Changing a nanobody against the methyltransferase RsmD

The target is 16S rRNA (guanine(966)-N(2))-methyltransferase RsmD from Chloroflexota: MTAQGGTLRIIAGDHRGRRIAVPPAGTRPMTDRVRESLFGVLEPRIVGARFADLCAGSGAVGIEALSRGAVHALFVERSRDAVAIIQANLLALKLTERATLQGADALVALDAPGASFDLIVADPPYDDAALAEGILARCAAPGGPLADEGLLALTGRTRPGNLPLALPEGLRCVRTLIYGDSCVDLMERTEITRAEVGNE

The starting nanobody, numbered sequentially rather than by an antibody scheme, is: DVQLVESGGGLVQPGGSLRLSCAASESISRRSSYAWYRQGPGEQRELVAVIYGDGNTYYADSVKGRFTISRDNAKNMVYLLMSNLRPEDTAVYYCNRRLRGPWGQGTQVTVSS

Here is the predicted structure of the unmutated complex.
């Protein structure tokens, strides 16, 4: 039986127009339109960024970031099939030296000591509220994986009435992008406290 | 958000050097990344260099090997040492917390033969 995955195109940057493989059944990749819109918003922050692609699927998001000038991208994915596809895509594009690939739970990856990212994009399964909440809590935490000036993009199902995503202390939503029945919430950490700067 | 004030620009001959300074209005975080950007006449603002919270650095290809970014957290300062300057380095230079918070007025660097 042939696993019939499709392909996606890299939209901009050094790898513009290159195609990458997507995992077969059971995943729904972010569409070209959604990726283009998200990366339009992220554009000023991409060059020089330390980037994390959580629940990475095909790796299209992290590869797009690398193509547009991110310094390094972490790819985290639990699925063995998806990990294999991400690895093949990175190899084909000669991006392995600018990438770290982890076949792991996203929360385990975020708990790694010293992890600090300028941009985190997370696309957890929409029915896994605990995973989404765990990502938010870790990004909200002082000294956590989201840099003080960093931005978290979290995908999810569009909420009835466009209600705001419930957020832990330490994060605030700066923008919500809506694409029919899915959305992306963009969040930043709230103000830096004096205790972090040097009184520790 | 922290206010950042740029200084140290000026007129310099090609091949010359300048050190730009970026003074923060309040203590800077050891975990925050700071960056220098520049905007030439009629051009979009572009990233020049980043210094990350852990001290690692990034440089745009056009300045790599010639510019050095550094930080002094005790003095609330970020610096850009520019060497071997070229006419195409002429721009207003801005310091910012990776686009978090307002832009300052910048400091003009002019490289003229």
């Amino acid at each position: 039986m042939t696993a019939q995955g499709g392909t996606l195109r890299i939209i901009a940057g050094d790898h513009r127009g290159r195609r990458i493989a997507v995992p077969p059944a059971g995943t729904r990749p972010m569409t070209d339109r959604v990726r283009e819109s998200l990366f339009g918003v992220l554009e000023p922050r991409i060059v020089g960024a330390r980037f994390a692609d959580l629940c990475a699927g095909s790796g299209a998001v992290g590869i797009e970031a690398l193509s547009r000038g991110a310094v390094h991208a972490l790819f985290v994915e639990r699925s063995r099939d998806a990990v294999a596809i991400i690895q093949a895509n990175l190899l084909a594009l000669k991006l392995t030296e600018r990438a770290t690939l982890q076949g792991a739970d996203a929360l385990v990856a975020l708990d790694a000591p010293g992890a600090s990212f300028d941009l985190i994009v997370a696309d957890p399964p929409y029915d896994d509220a605990a995973l989404a909440e765990g990502i938010l809590a870790r990004c909200a935490a002082p000294g956590g994986p989201l840099a003080d000036e960093g931005l978290l993009a979290l995908t999810g199902r569009t909420r009835p009435g466009n209600l705001p995503l419930a957020l832990p202390e330490g994060l605030r939503c700066v923008r919500t992008l809506i694409y029919g029945d899915s959305c992306v919430d963009l969040m930043e950490r709230t103000e830096i406290t004096r205790a972090e700067v040097g009184n520790e | 958000d922290v206010q950042l004030v740029e200084s140290g620009g000026g007129l310099v001959q090609p091949g010359g050097s300048l050190r730009l300074s970026c003074a923060a209005s309040e203590s800077i975080s050891r975990r925050s990344s700071y960056a220098w950007y520049r905007q030439g006449p009629g051009e979009q603002r572009e990233l020049v260099a980043v210094i990350y919270g852990d001290g690692n650095t990034y440089y745009a290809d056009s300045v790599k090997g010639r510019f050095t970014i550094s930080r002094d957290n005790a003095k609330n300062m970020v610096y850009l040492l520019m060497s071997n300057l070229r006419p195409e380095d002429t721009a207003v230079y801005y310091c910012n917390r990776r686009l978090r918070g307002p832009w300052g007025q910048g400091t003009q660097v002019t490289v003229s033969s």

All structures and binding effects described here are computed, and none is measured.

Relative to the starting design, is the S27R/Y52F variant a tighter or a looser binder? Looser, by prediction, so the start remains the reference, meaning the best design so far. Binder position 27 in CDR1 makes no lasting contact with either side chain. In CDR2, Y52 hydrogen-bonds to the backbone of target G48 and rests against target R50, while F52 keeps only the packing. The missing hydroxyl is the likely cause, though this pair cannot separate the two changes.

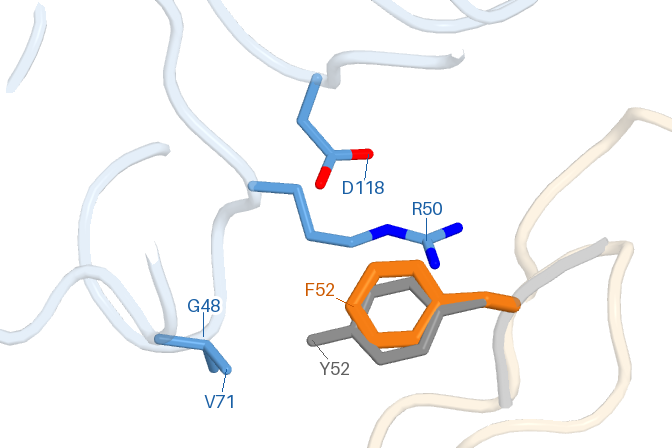
Y52F is shown with the old side chain in gray, the new one in orange, and target G48, R50, V71 and D118 in blue. Throughout, dashed lines are the polar contacts of just the one model drawn; the text goes by what most predictions agree on, which may be fewer bonds.

Does R98I improve or worsen binding? It improves predicted binding and is carried forward. In CDR3, R98 lies against target E149, whereas I98 only grazes target P44, V47 and G48. The pose shifts, bringing binder Y52 against target D118 and binder L99 against target E149. Binder R31, S33 and Y58 give up contacts with target G143, E149 and V47, respectively. The gain may owe more to this reseating than to the isoleucine's own contacts.

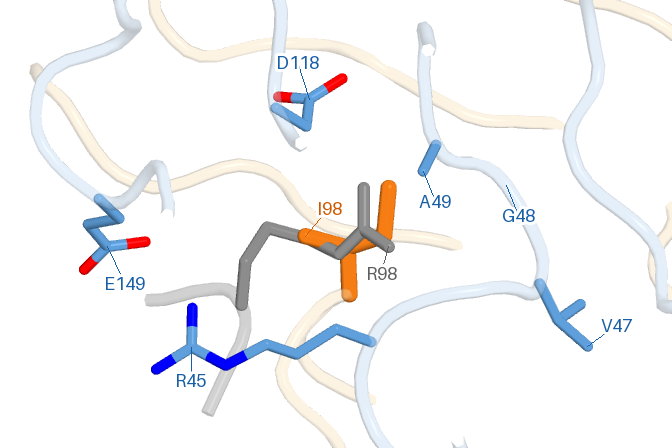
R98I is shown among target R45, V47, G48, A49, D118 and E149.

What verdict would you give R97K? Neutral; modelled binding is about flat, and the reference stays. Binder R97 in CDR3 forms a salt bridge with target E149, which the shorter lysine hardly reaches. This suggests the bridge is dispensable, at least while the positive charge remains.

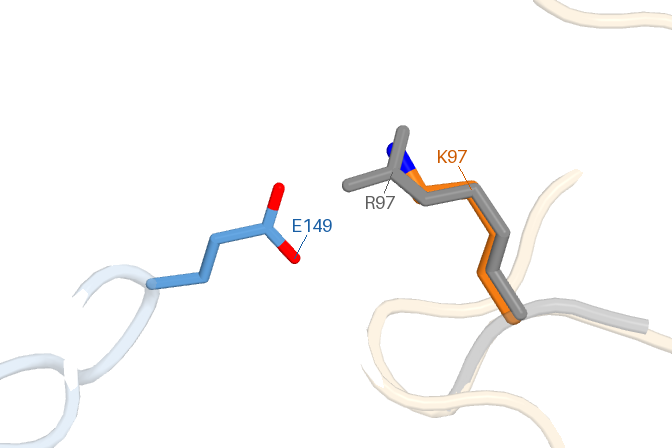
R97K is shown beside target E149.

Is Y52F alone better, worse or the same as the reference? Far worse in predicted binding. Binder Y52 bonds to the backbone of target G48 and packs against target R50 and D118, but with phenylalanine the nanobody cannot be placed reliably. Since only the hydroxyl is removed, its hydrogen bond appears to anchor CDR2.

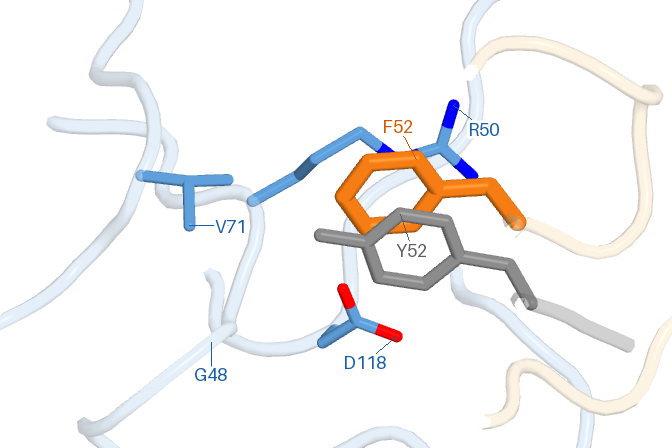
Y52F is shown near target G48, R50, V71 and D118.

Does S32N make a tighter or a looser binder than the reference? Looser, as computed. Binder S32 in CDR1 hydrogen-bonds to target E149, while N32 merely leans on it. Neighbouring binder S33 gains a backbone hydrogen bond to that glutamate, apparently without making up the loss. Asparagine can donate hydrogen bonds too, but its longer reach may be a poor fit here.

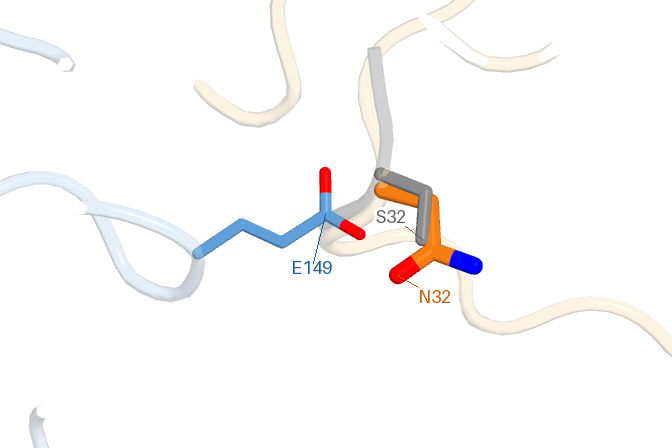
S32N is shown beside target E149.

Can you tell whether S32Y improves or worsens binding? It greatly worsens predicted binding. Again, the hydrogen bond to target E149 gives way to simple packing. Tyrosine carries its hydroxyl at the far end of a large ring, so the site seems to need that group close to the backbone, where serine holds it.

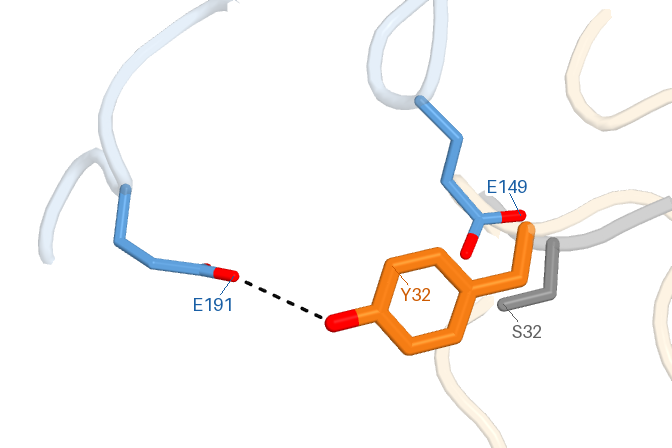
S32Y is shown with target E149 and E191.

What is the verdict on Y52G? Strongly unfavourable; expected binding falls steeply. Glycine removes both the hydroxyl that bonds to target G48 and the ring that lies against target R50 and D118, and no dependable pose emerges. It may also make the loop more flexible.

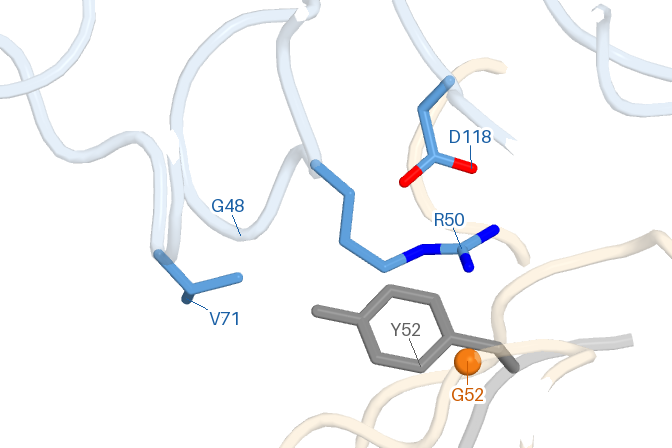
Y52G is shown near target G48, R50, V71 and D118.

Is the L99V variant better, worse or the same as the reference? Worse, by prediction. Binder L99 in CDR3 packs against target R45 and E149. In a shifted pose, V99 stays against target R45, adds a backbone hydrogen bond to it, and exchanges target E149 for D118. Binder framework residue Y37 also gains contact with target V47, and binder R100 bonds to the backbone of target E149. These mostly added contacts do not explain the decline.

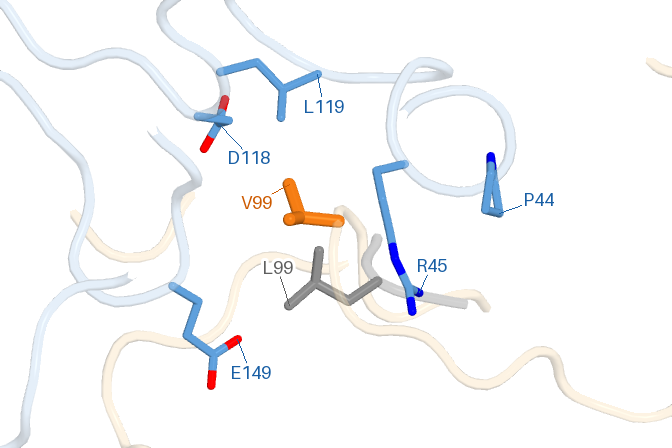
L99V is shown among target P44, R45, D118, L119 and E149.

Relative to the reference, does the Y52V variant bind more tightly or more loosely? Much more loosely in the model, which finds no trustworthy placement. Valine has no hydroxyl for target G48 and is probably too short to replace the ring against target R50 and D118. Hydrophobic character alone seems insufficient.

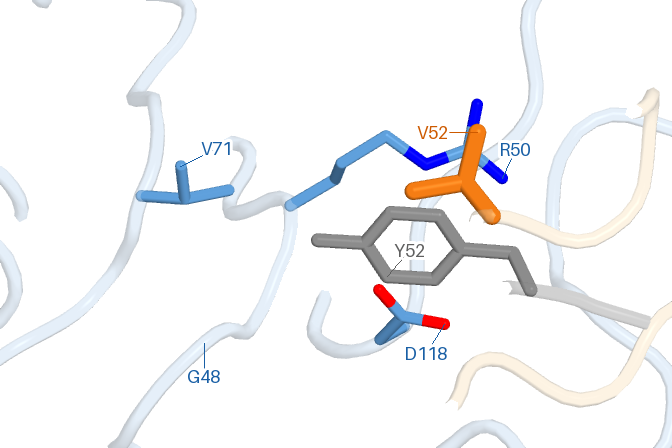
Y52V is shown near target G48, R50, V71 and D118.

Does R31Y improve or worsen binding? It worsens computed binding by a wide margin. Binder R31 in CDR1 packs against target D148 and forms a salt bridge with it. Y31 touches target D148 and R194 but cannot pair charges. A bulky, neutral ring plausibly suits this acidic spot less well than a flexible, positive side chain.

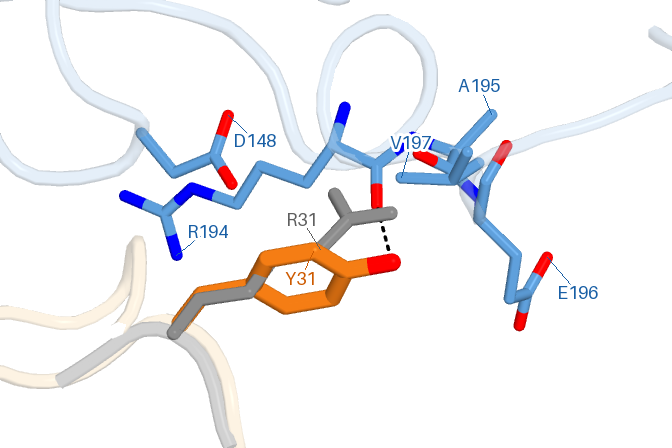
R31Y is shown with target D148, R194, A195, E196 and V197.

What verdict would you give S33T? Strongly unfavourable; predicted binding drops sharply. At this CDR1 position, serine and threonine both just brush target D118 and E149, and binder I98 even gains packing against target V47. The contacts leave the result unexplained, although the extra methyl group might disturb the loop's shape.

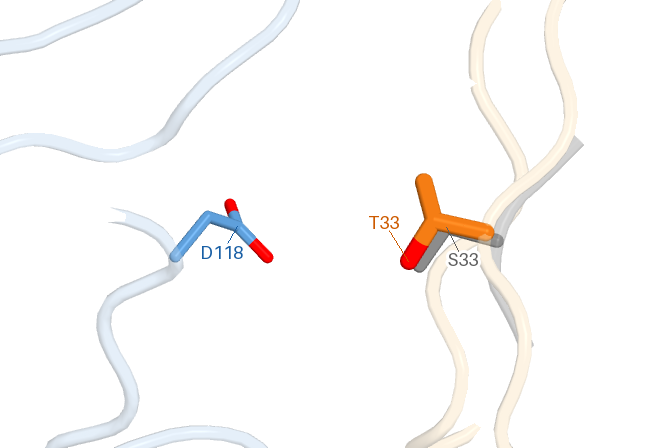
S33T is shown beside target D118.

Is R30G/L99I better, worse or the same as the reference? Worse, as modelled. Binder R30 in CDR1 only skims target E200, and glycine makes no persistent contact. I99 stays against target R45 but trades target E149 for D118 and L119, while binder R31 reaches target R194 and binder Y37 reaches target V47. The resemblance to L99V hints that branching near the backbone suits position 99 poorly, but R30G may share the blame.

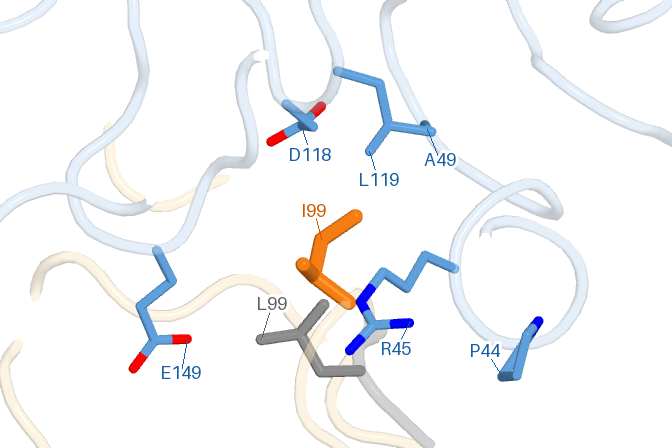
L99I is shown among target P44, R45, A49, D118, L119 and E149.

Is the G53S/I98L variant a tighter or a looser binder than the reference? Tighter, by prediction, and both changes are carried forward. In CDR2, S53 lightly touches target D148, where glycine has no stable contact. In CDR3, L98 settles against target G48, which isoleucine only grazes. Glycine leaves its backbone exposed, and leucine may fit that surface better, but neither change can be credited alone. The gain comes even though binder R31 loses its salt bridge to target D148.

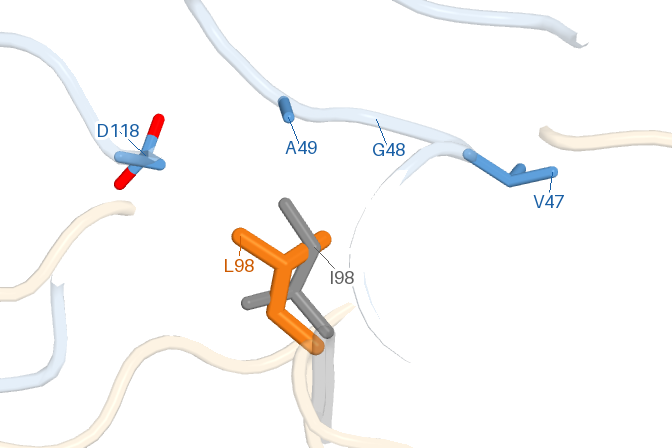
I98L is shown with target V47, G48, A49 and D118.

Can you tell whether R31H improves or worsens binding? Neither; the prediction looks neutral, and the reference keeps arginine. Binder R31 here lies against target D148 and E191, while H31 hydrogen-bonds to target D148 and packs against it and target I192. A salt bridge therefore seems optional, and the trouble with tyrosine may be its bulk or its lack of a polar bond to that aspartate.

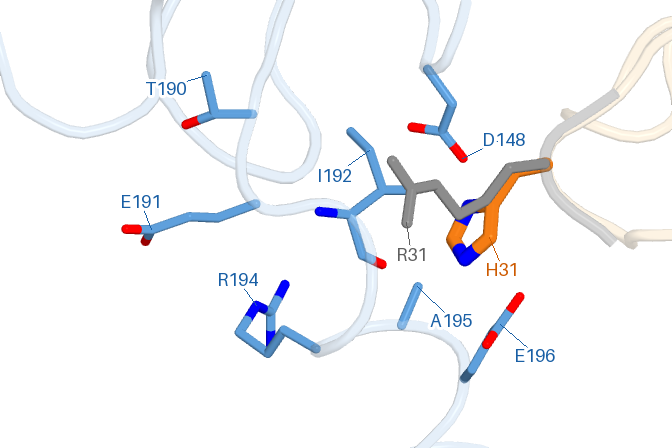
R31H is shown with nearby target residues including D148, E191, I192 and R194.

What is the verdict on Y52R/R100N? Strongly unfavourable; computed binding falls far below the reference. The changes remove the tyrosine that engages target G48, R50 and D118, along with the CDR3 arginine that forms a salt bridge with target E43. No reliable pose remains to show new contacts. Given the other changes at binder position 52, losing tyrosine could be enough, so the cost of R100N is unknown.

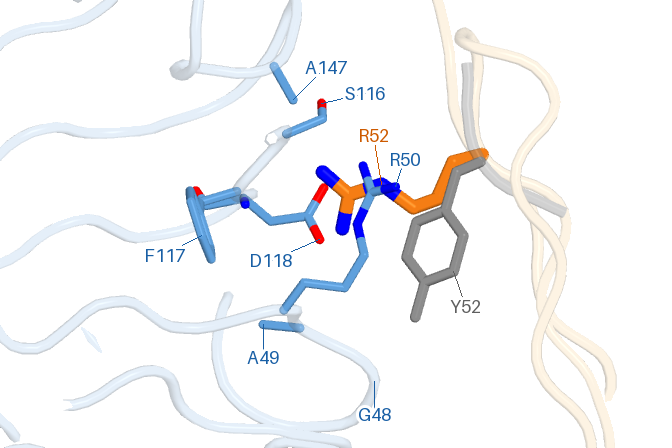
Y52R is laid onto the reference's pose, near target residues including G48, R50 and D118.

Is the L99K variant better, worse or the same as the reference? Better in predicted binding, and it becomes the new reference. Binder L99 rests against target R45 and E149. K99 still packs against target R45, despite their like charges, and forms a salt bridge with target E188. Binder L98 also gains target D118, and binder R100 gains packing and a backbone-to-backbone hydrogen bond with target P44. Lysine's long, unbranched chain probably preserves the packing while delivering a charge to the glutamate.

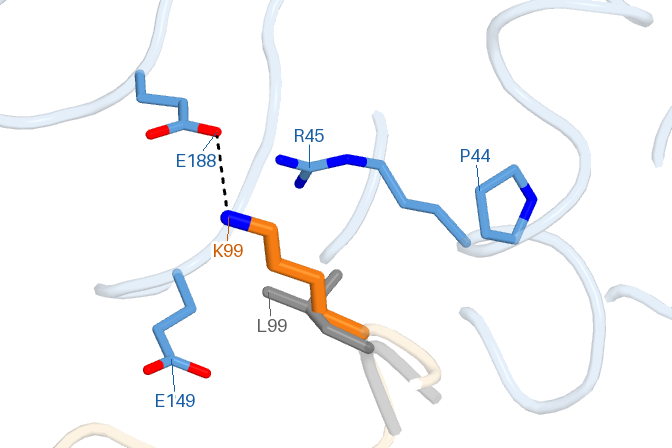
L99K is shown among target P44, R45, E149 and E188.

Relative to the reference, is the L98V variant tighter or looser? Neither; predicted affinity is about the same, and leucine stays. Binder L98 packs against target G48 and D118, whereas V98 makes only glancing contact with target P44, R45, V47, G48 and A49. Close packing here appears inessential in this background, another reason not to credit I98L alone for the earlier gain.

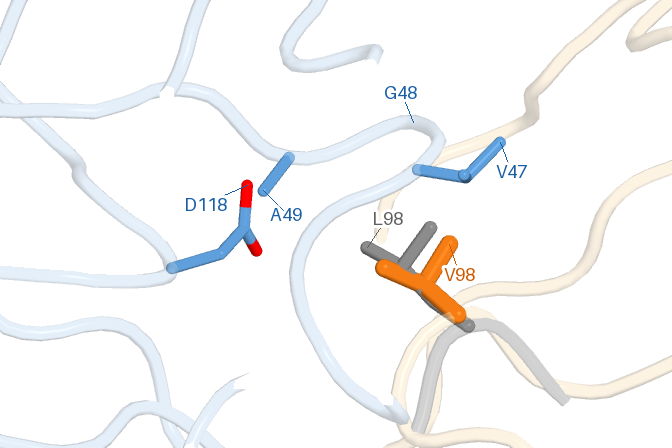
L98V is shown with target V47, G48, A49 and D118.

The best design overall carries G53S/R98L/L99K relative to the start and is predicted to bind far better, with a confidently modelled interface: DVQLVESGGGLVQPGGSLRLSCAASESISRRSSYAWYRQGPGEQRELVAVIYSDGNTYYADSVKGRFTISRDNAKNMVYLLMSNLRPEDTAVYYCNRLKRGPWGQGTQVTVSS

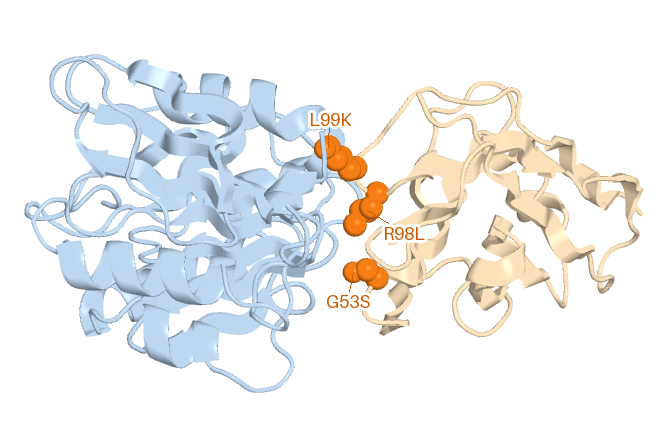
The whole final complex shows the target in pale blue and the binder in pale orange, with the G53S/R98L/L99K side chains as orange spheres.

Against this target, the predictions most clearly favour tyrosine at binder position 52, with its hydroxyl on the backbone of target G48 and its ring against target R50 and D118. In CDR1 they favour serine at 32 for bonding to target E149, serine over threonine at 33, and arginine or histidine at 31 facing target D148, with which arginine again forms a salt bridge in the final model. In CDR3 they favour an aliphatic side chain at 98, where leucine and valine serve about equally, and lysine at 99 to reach target E188.

Binder R100, D54, Y58 and framework L47 meet target E43, R50, V71 and V47, respectively, but their contributions, like that of binder S53, are not tested in isolation. The predictions argue against replacing binder Y52, enlarging S32 or S33, putting tyrosine at 31, or putting valine, and perhaps isoleucine, at 99.